Side-chain preferences of a minibinder against human thioredoxin-like protein 4B

A phenylalanine in the N-terminal loop of human thioredoxin-like protein 4B offers a binder a large aromatic surface at one edge of a site otherwise rich in charge. This account follows a 92-residue helical minibinder directed at that site. Nothing here has been tested at the bench, and both the structures and the effects on binding are computed.

Target sequence: MSFLLPKLTSKKEVDQAIKSTAEKVLVLRFGRDEDPVCLQLDDILSKTSSDLSKMAAIYLVDVDQTAVYTQYFDISYIPSTVFFFNGQHMKVDYGSPDHTKFVGSFKTKQDFIDLIEVIYRGAMRGKLIVQSPIDPKNIPKYDLLYQDI

Starting binder sequence: SRMERLVEVFKKLVKIFVSFADEESAKDAEKIAERALRNAKKLDNFDQLFLLFLKALNRISKNVSGDEKLSKVIEDVMQRLESAYEKIKAEQ

The predicted pose of the binder on its target:
Amino acid sequence: MSFLLPKLTSKKEVDQAIKSTAEKVLVLRFGRDEDPVCLQLDDILSKTSSDLSKMAAIYLVDVDQTAVYTQYFDISYIPSTVFFFNGQHMKVDYGSPDHTKFVGSFKTKQDFIDLIEVIYRGAMRGKLIVQSPIDPKNIPKYDLLYQDI
Amino acid sequence: SRMERLVEVFKKLVKIFVSFADEESAKDAEKIAERALRNAKKLDNFDQLFLLFLKALNRISKNVSGDEKLSKVIEDVMQRLESAYEKIKAEQ
């Protein structure tokens, strides 16, 4: 079992992952290795990566070294997870205003697995947005109007 | 506690690596380990603590990738951490 996921540390590496990942959901987790919520999410991602390997490619992305993407996706909280399929940004309606990224950690491994399956099946049908299968009560809530450092 | 046992295992394993390393590599490893130990205080989950420590050792590994001897030492250290994690986790 591999406990470590591949990590991207530059805009160029993220660009390459987007360009080179075909016929799979590209999962980009923006964050930091040592952040407690990132570690919570990374534990889930590591434990599910092998079972999902036919549908998804999972990368950890260092927010401090990829400022272009941090700005592009308006990442104000870590972890934030973004999905692509065949070079196109996949959006997900979680029952929240932001469809461009998932903020925080999943409650369970099964929630992440279910989400990837829905994104994968939607993308294979040509959809660019899907409905999250995750119970809305289990979606982390954030104050988007104000954040103190 | 499992958390305290893994912390002590990690400290011991870093000392083993440092005992083989040149001065520059030893200072780098100690800096990385000290940061990991500070961040460990923020955690209350055993699996997350393991990942924090494994990620720290992996960073050391990448920093010495050009040294064949040190690369083998850090690989052994990482395997020992994984083994300790599995053993401690299996204990109820």
């Amino acid at each position: 079992m591999s406990f470590l996921l591949p990590k991207l540390t530059s805009k160029k590496e993220v660009d390459q992952a987007i360009k080179s990942t075909a016929e799979k959901v590209l999962v980009l987790r923006f964050g930091r290795d040592e952040d407690p919520v990132c570690l919570q999410l990374d534990d889930i991602l590591s434990k599910t990566s092998s079972d999902l390997s036919k549908m998804a490619a999972i990368y950890l992305v260092d927010v401090d070294q990829t400022a272009v993407y941090t700005q592009y996706f308006d990442i104000s909280y870590i972890p934030s997870t973004v999905f692509f399929f065949n070079g196109q940004h996949m959006k997900v309606d979680y029952g929240s205003p932001d469809h461009t990224k998932f903020v925080g950690s999943f409650k369970t491994k099964q929630d992440f697995i279910d989400l990837i399956e829905v994104i994968y099946r939607g993308a294979m049908r040509g959809k660019l947005i899907v409905q999250s299968p995750i119970d809305p009560k289990n979606i982390p809530k954030y104050d988007l109007l104000y954040q103190d450092i | 506690s499992r958390m305290e046992r893994l912390v002590e295992v990690f400290k011991k394993l870093v000392k083993i690596f440092v005992s083989f390393a040149d001065e520059e590599s030893a200072k780098d490893a100690e800096k990385i380990a000290e940061r990991a130990l500070r961040n460990a205080k923020k955690l209350d989950n055993f699996d997350q603590l393991f990942l924090l420590f494994l990620k720290a050792l992996n960073r050391i590994s990448k920093n010495v990738s050009g040294d064949e001897k040190l690369s083998k030492v850090i690989e052994d250290v990482m395997q020992r951490l994984e083994s300790a994690y599995e053993k401690i986790k299996a204990e109820q």

The phenylalanine is target F3. The site also takes in L4, an acidic loop bearing D33 and E34, and a helix presenting P36, L39, Q40, D42, D43 and K47. Binder helix 3 supplies most of the starting interface, while helix 2 meets target E34 and helix 4 lies against target F3. Each candidate is made from, and compared with, the best design so far, called the parent.

The first candidate combines N to K at position 39 with F to L at position 50, and is predicted to bind far worse. Binder residue 39 still rests against target E34 and residue 50 against target F3, although binder L43 loses touch with target P36. Leucine may be a poor substitute in a pairing of aromatic rings, but the contacts change too little to explain so large a loss, and neither replacement is isolated. Both are discarded.

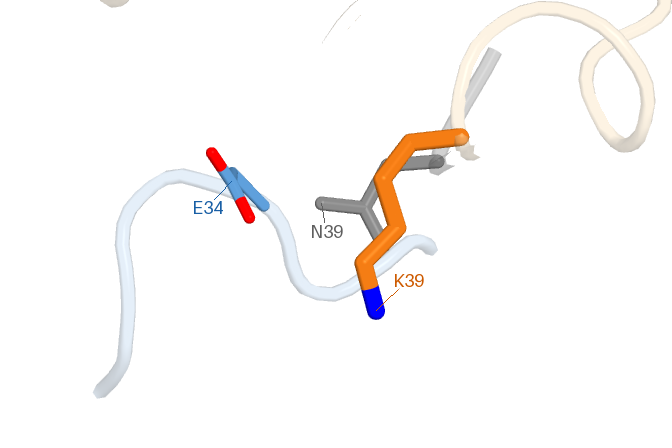
N to K at binder position 39 beside target E34, with the old side chain in gray, the new one in orange and the target in blue. Dashes in these pictures mark polar contacts in a single prediction; the description keeps to bonds found in a majority of the models.

Replacing Q with H at position 48, K with Y at position 55 and E with Q at position 82 is expected to enhance affinity slightly. On helix 3, H48 keeps the glutamine's contacts with target L39 and Q40 and also reaches D43. Binder K55 forms salt bridges with target D33 and D42 but sits near the positive R29. The tyrosine instead donates or accepts a hydrogen bond at target D42 and spreads over L4, D33, L39 and L60, a mixed surface suited to a ring with a polar tip. Binder residue 82 stays against target F3. The credit cannot be divided here, and all three replacements enter the parent.

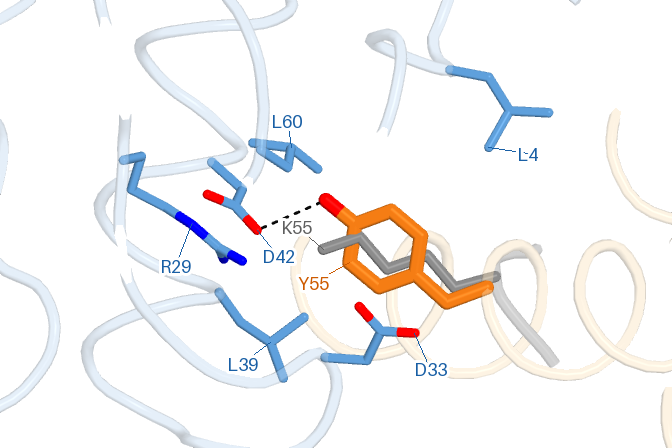
K to Y at binder position 55, with target L4, R29, D33, L39, D42 and L60.

N to H at position 39, together with K to S at position 62, is predicted to be neutral. The histidine lies against target E34 as the asparagine does, and position 62, on helix 3, has no lasting contact with either side chain. Binder L43 parts from target P36, here with no evident net cost. The parent is retained.

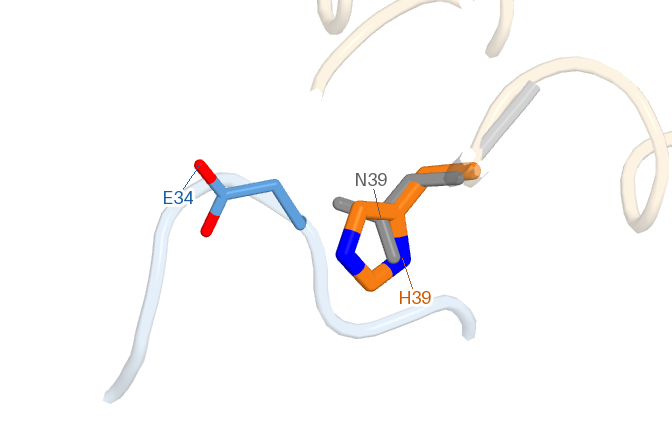
N to H at binder position 39, with target E34.

A candidate carrying R to Q at position 35 and H to I at position 48 gives a predicted loss. Glutamine gives up the salt bridge from binder helix 2 to target E34, and isoleucine touches target L39 and Q40 without reaching D43. Elsewhere, helix 4 gains contacts with target M1, while binder L54 leaves target F3 and binder Y55 leaves target L60. Poorer engagement of the acidic residues is a plausible cause, and neither replacement is kept.

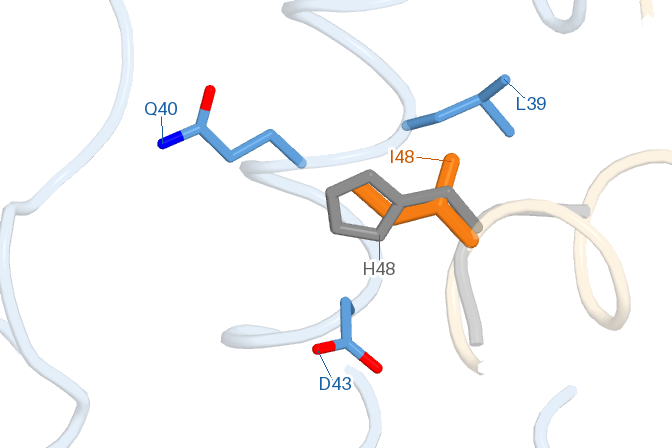
H to I at binder position 48, with target L39, Q40 and D43.

On its own, H to Q at position 48 is predicted to weaken binding. This return to the starting residue preserves the contacts with target L39 and Q40 but loses the one with D43. The histidine therefore appears useful in this parent, perhaps because its ring can cover a leucine while presenting a polar edge to an aspartate. H48 stays.

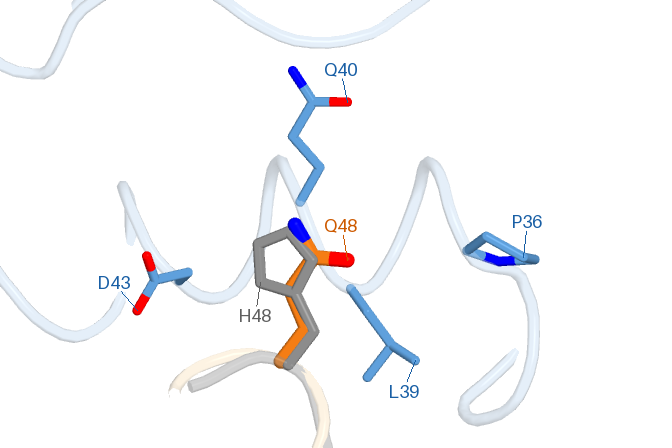
H to Q at binder position 48, with target P36, L39, Q40 and D43.

Pairing N to H at position 39 with E to L at position 86 yields a slight predicted gain. Binder residue 39 again keeps its contact with target E34. On helix 4, a glutamate that only grazes target F3 becomes a leucine that settles against the ring. Because H39 has already appeared in a neutral candidate, this nonpolar contact is the likelier source, though L86 is not tested alone. Both replacements are carried forward.

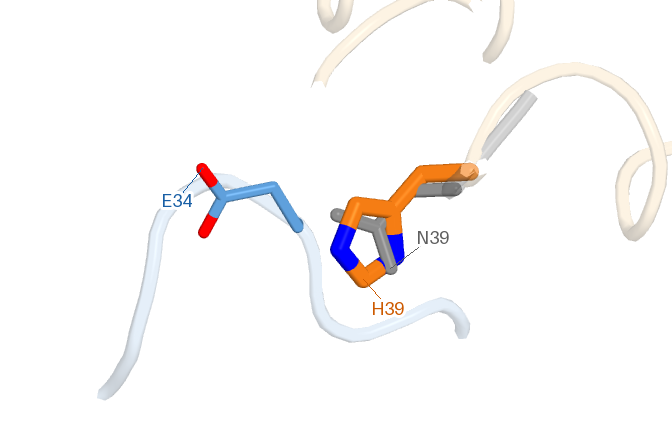
N to H at binder position 39, shown next to target E34.

With D to N at position 47 and H to Q at position 48, predicted affinity is essentially unchanged. Binder D47, on helix 3, has mixed surroundings, forming a salt bridge with target K47 while lying near the negative D43. Asparagine removes both attraction and repulsion and only brushes these residues. Binder Q48 once more falls short of target D43. Relief of the repulsion might offset the cost seen earlier for the glutamine, but the parent remains as it is.

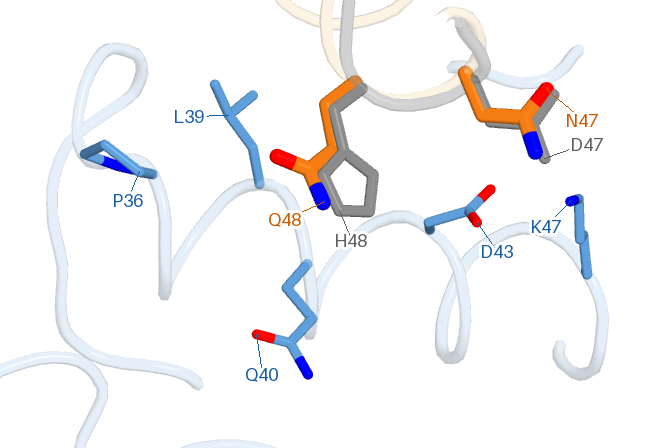
D to N at binder position 47 and H to Q at position 48, with target P36, L39, Q40, D43 and K47.

H to I at position 48, made singly, is expected to reduce affinity slightly. Isoleucine holds on to target L39 and Q40 but not D43, and binder L86 slips away from target F3. A purely nonpolar side chain seems to do only part of the histidine's work, and it is not adopted.

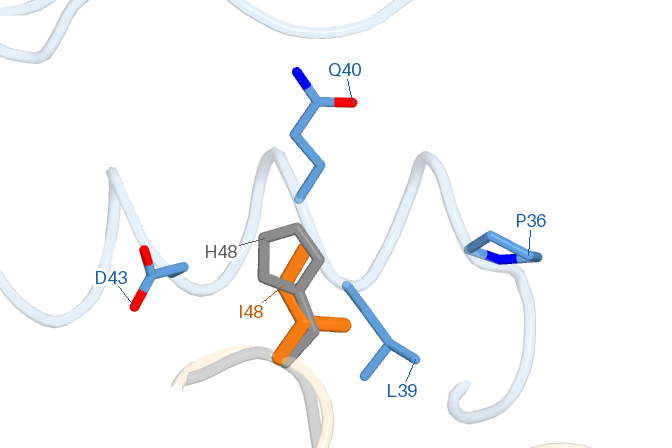
H to I at binder position 48, with target P36, L39, Q40 and D43.

The combination of Y to K at position 55 and N to D at position 58 is predicted to bind about as well as the parent. Lysine recovers the salt bridges to target D33 and D42, along with the proximity to R29, and gives up the tyrosine's reach to L4 and L60. Binder residue 58 touches target L4 in either form. Charge pairing and broad packing may thus be comparable ways of filling this spot, at least with D58 alongside the lysine. The parent keeps Y55 and N58.

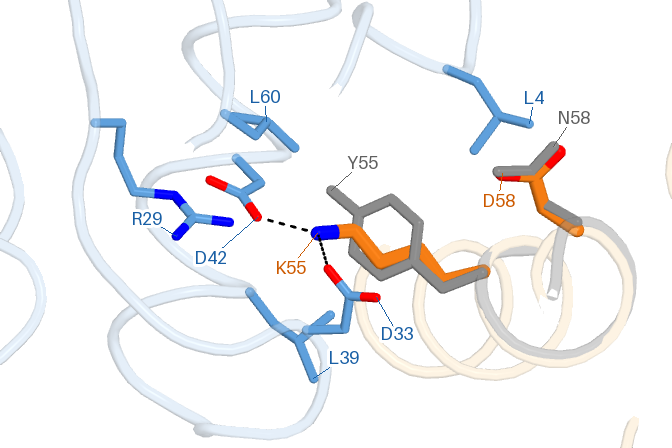
Y to K at binder position 55 and N to D at position 58, with target L4, R29, D33, L39, D42 and L60.

D to R at position 47 is predicted to be strongly deleterious. The aspartate's salt bridge with target K47 is no longer possible, and the binder cannot be placed reliably on the target. Although arginine could in principle pair with target D43, its bulk and its positive charge near K47 may outweigh that benefit. The replacement is dropped.

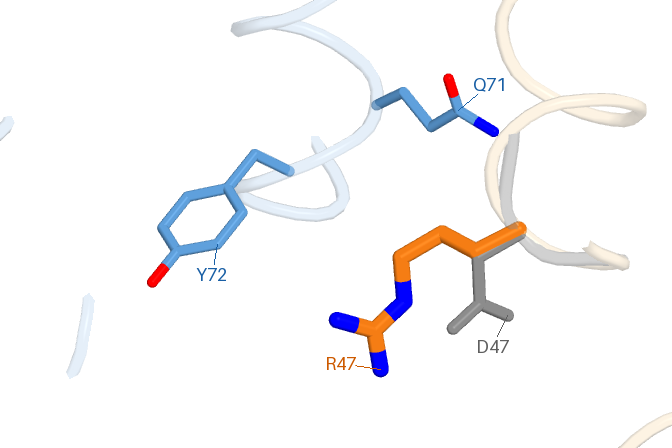
D to R at binder position 47, with the old binder overlaid on the new pose and target Q71 and Y72 drawn.

Two replacements in helix 1, R to I at position 2 and V to I at position 7, are predicted to strengthen binding. Neither position makes a persistent contact with the target before or after, so the interface offers no explanation. An effect on the binder's own helical packing is possible. Both isoleucines join the parent.

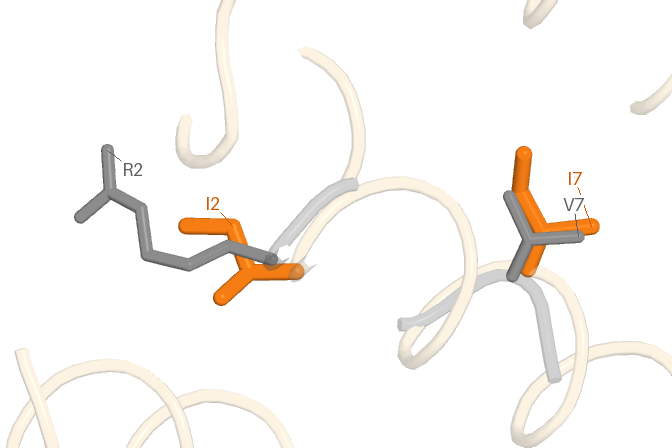
R to I at binder position 2 and V to I at position 7, with no target residue near enough to draw.

R to N at position 59, Q to L at position 82 and K to Y at position 89 together bring a predicted loss. Binder R59, on helix 3, bridges to both target D33 and E34 despite the nearby K7, whereas asparagine offers only a hydrogen bond to D33. Binder L82 adds target M1 to its contact with F3, but binder L86 loses that ring. Y89 removes a positive charge near target K47 without forming a stable contact. The lost salt bridges are a reasonable suspect, though not an isolated one, and the candidate is set aside.

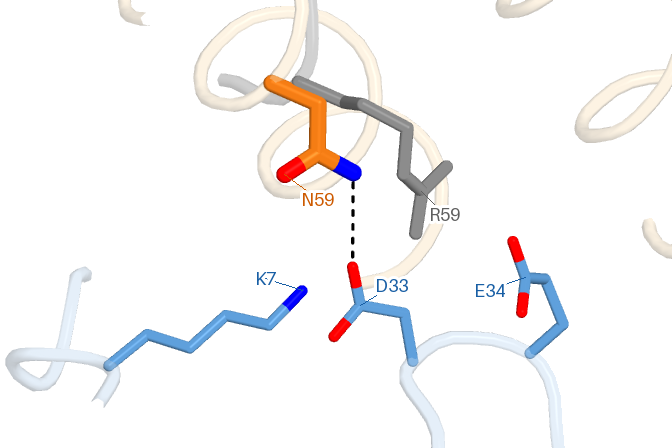
R to N at binder position 59, with target K7, D33 and E34.

A candidate with H to S at position 48, N to F at position 58 and K to E at position 89 is predicted to be neutral. The small serine retains only target L39, and phenylalanine takes over the asparagine's contact with target L4. Binder E89 scarcely reaches target K47 but ends the like-charge pairing there, and binder Y85 gains a hydrogen bond to that lysine, while L86 loses target F3. Gains and losses may cancel, and the parent is unchanged.

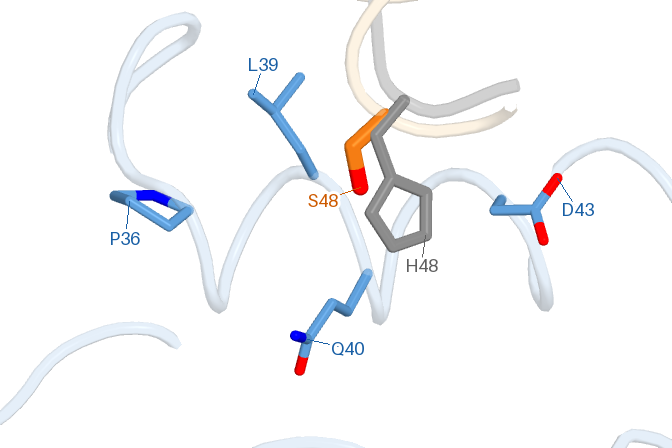
H to S at binder position 48, with target P36, L39, Q40 and D43.

When N to F at position 58 and K to E at position 89 are made with H48 left in place, the result is a large predicted loss. The parent's contacts, including that of N58 with target L4, give way to an arrangement too uncertain to interpret. They do not explain why the pair is tolerated alongside S48, and the contrast warns against treating replacements as additive. Neither is retained.

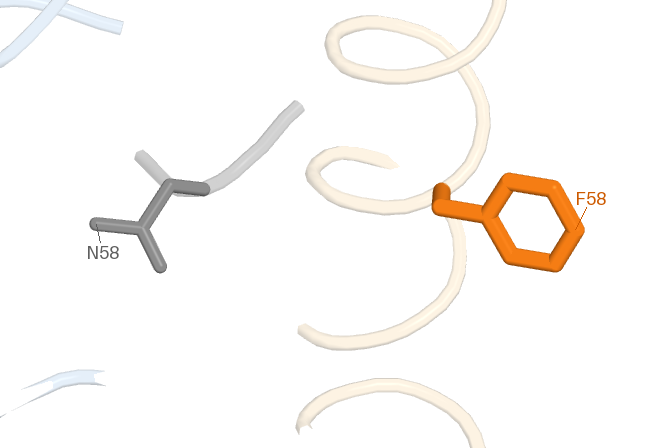
N to F at binder position 58, with the old binder overlaid on the new pose and no target residue near enough to draw.

E to P at position 23 is predicted to be beneficial. Neither side chain holds a contact with the target, so any reason must be indirect. The position lies early in helix 2, and proline near the start of a helix can restrict the backbone without breaking its hydrogen bonds, which may steady the fold. P23 passes into the parent.

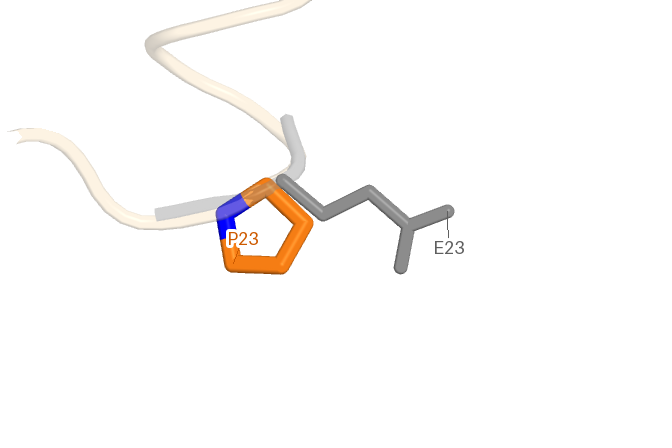
E to P at binder position 23, with no target residue within drawing range.

F to I at position 50 leaves expected affinity about the same. Isoleucine loses the contact with target F3, and binder Y55 packs less closely on target D42, while binder Q82 gains a hydrogen bond to target S2. An aromatic ring at position 50 thus seems dispensable in this parent, which cautions against blaming the first candidate's loss on its removal alone. F50 is kept.

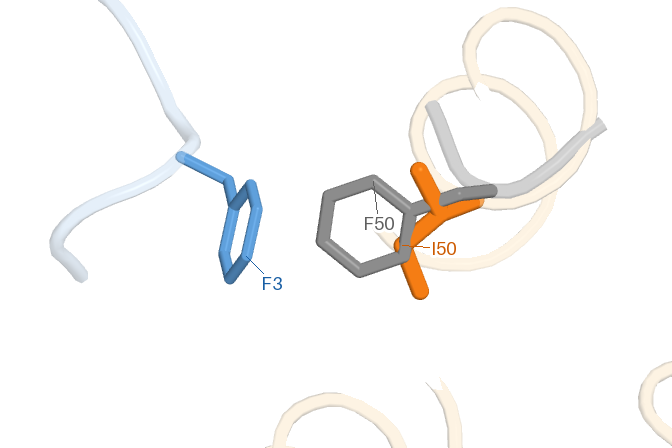
F to I at binder position 50, with target F3.

Combining L to K at position 51, Y to N at position 55 and Q to Y at position 82 is expected to reduce affinity greatly. In the parent, L51 lies against target D42 and D43, Y55 fills the patch around target L39, and Q82 touches target F3. The candidate has no dependable bound arrangement to compare with this. Losing nonpolar bulk from the middle of helix 3 may be responsible, even though lysine might seem to suit the aspartates, but the three effects cannot be separated. The candidate is rejected.

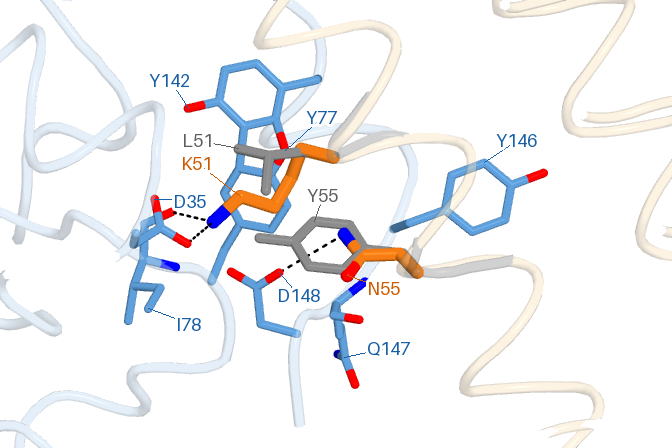
Y to N at binder position 55 and L to K at position 51, with the old binder overlaid on the new pose and target D35, Y77, I78, Y142, Y146, Q147 and D148 drawn.

The best design overall is the parent that acquires P23, with the sequence: SIMERLIEVFKKLVKIFVSFADPESAKDAEKIAERALRHAKKLDNFDHLFLLFLYALNRISKNVSGDEKLSKVIEDVMQRLQSAYLKIKAEQ

It differs from the start by I2, I7, P23, H39, H48, Y55, Q82 and L86. It is predicted to bind far better than the starting design, and its interface is modelled with confidence.

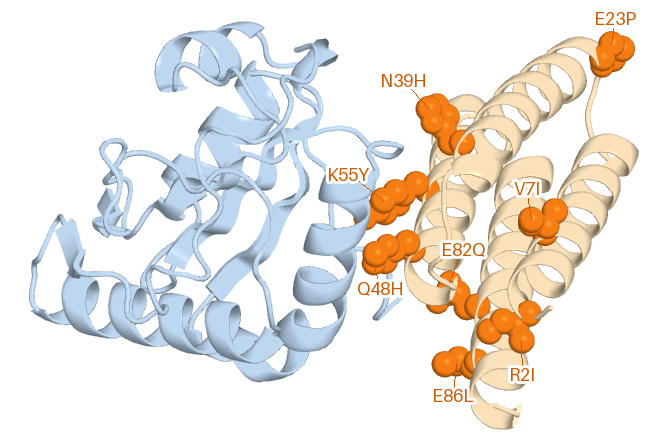
The final complex, with the target in pale blue, the binder in pale orange and the side chains that differ from the start as orange spheres.

The predictions favor a binder whose helix 3 carries the interface, with leucines at positions 51, 52 and 54 against the target's helix and loops. Position 48 does best among single replacements with histidine, which spans target L39, Q40 and D43, although other residues are tolerated in some combinations. Position 55 suits a long side chain with a polar end that reaches target D42, either tyrosine or, alongside D58, lysine. Target F3 is surrounded by binder positions 50, 54, 82, 85 and 86, a largely nonpolar group in which leucine at 86 appears helpful and the ring at 50 appears optional.

Around this core, the predictions favor keeping arginines at binder positions 35 and 59 opposite the target's acidic loop, and aspartate, or possibly asparagine, at position 47 opposite target K47. They also reward the isoleucine pair in helix 1 and proline at position 23, away from the interface. They disfavor arginine at position 47 and combinations that remove either of the bridging arginines or make positions 51 and 55 more polar together. K39 with L50 is likewise disfavored, as is F58 with E89 when H48 is present.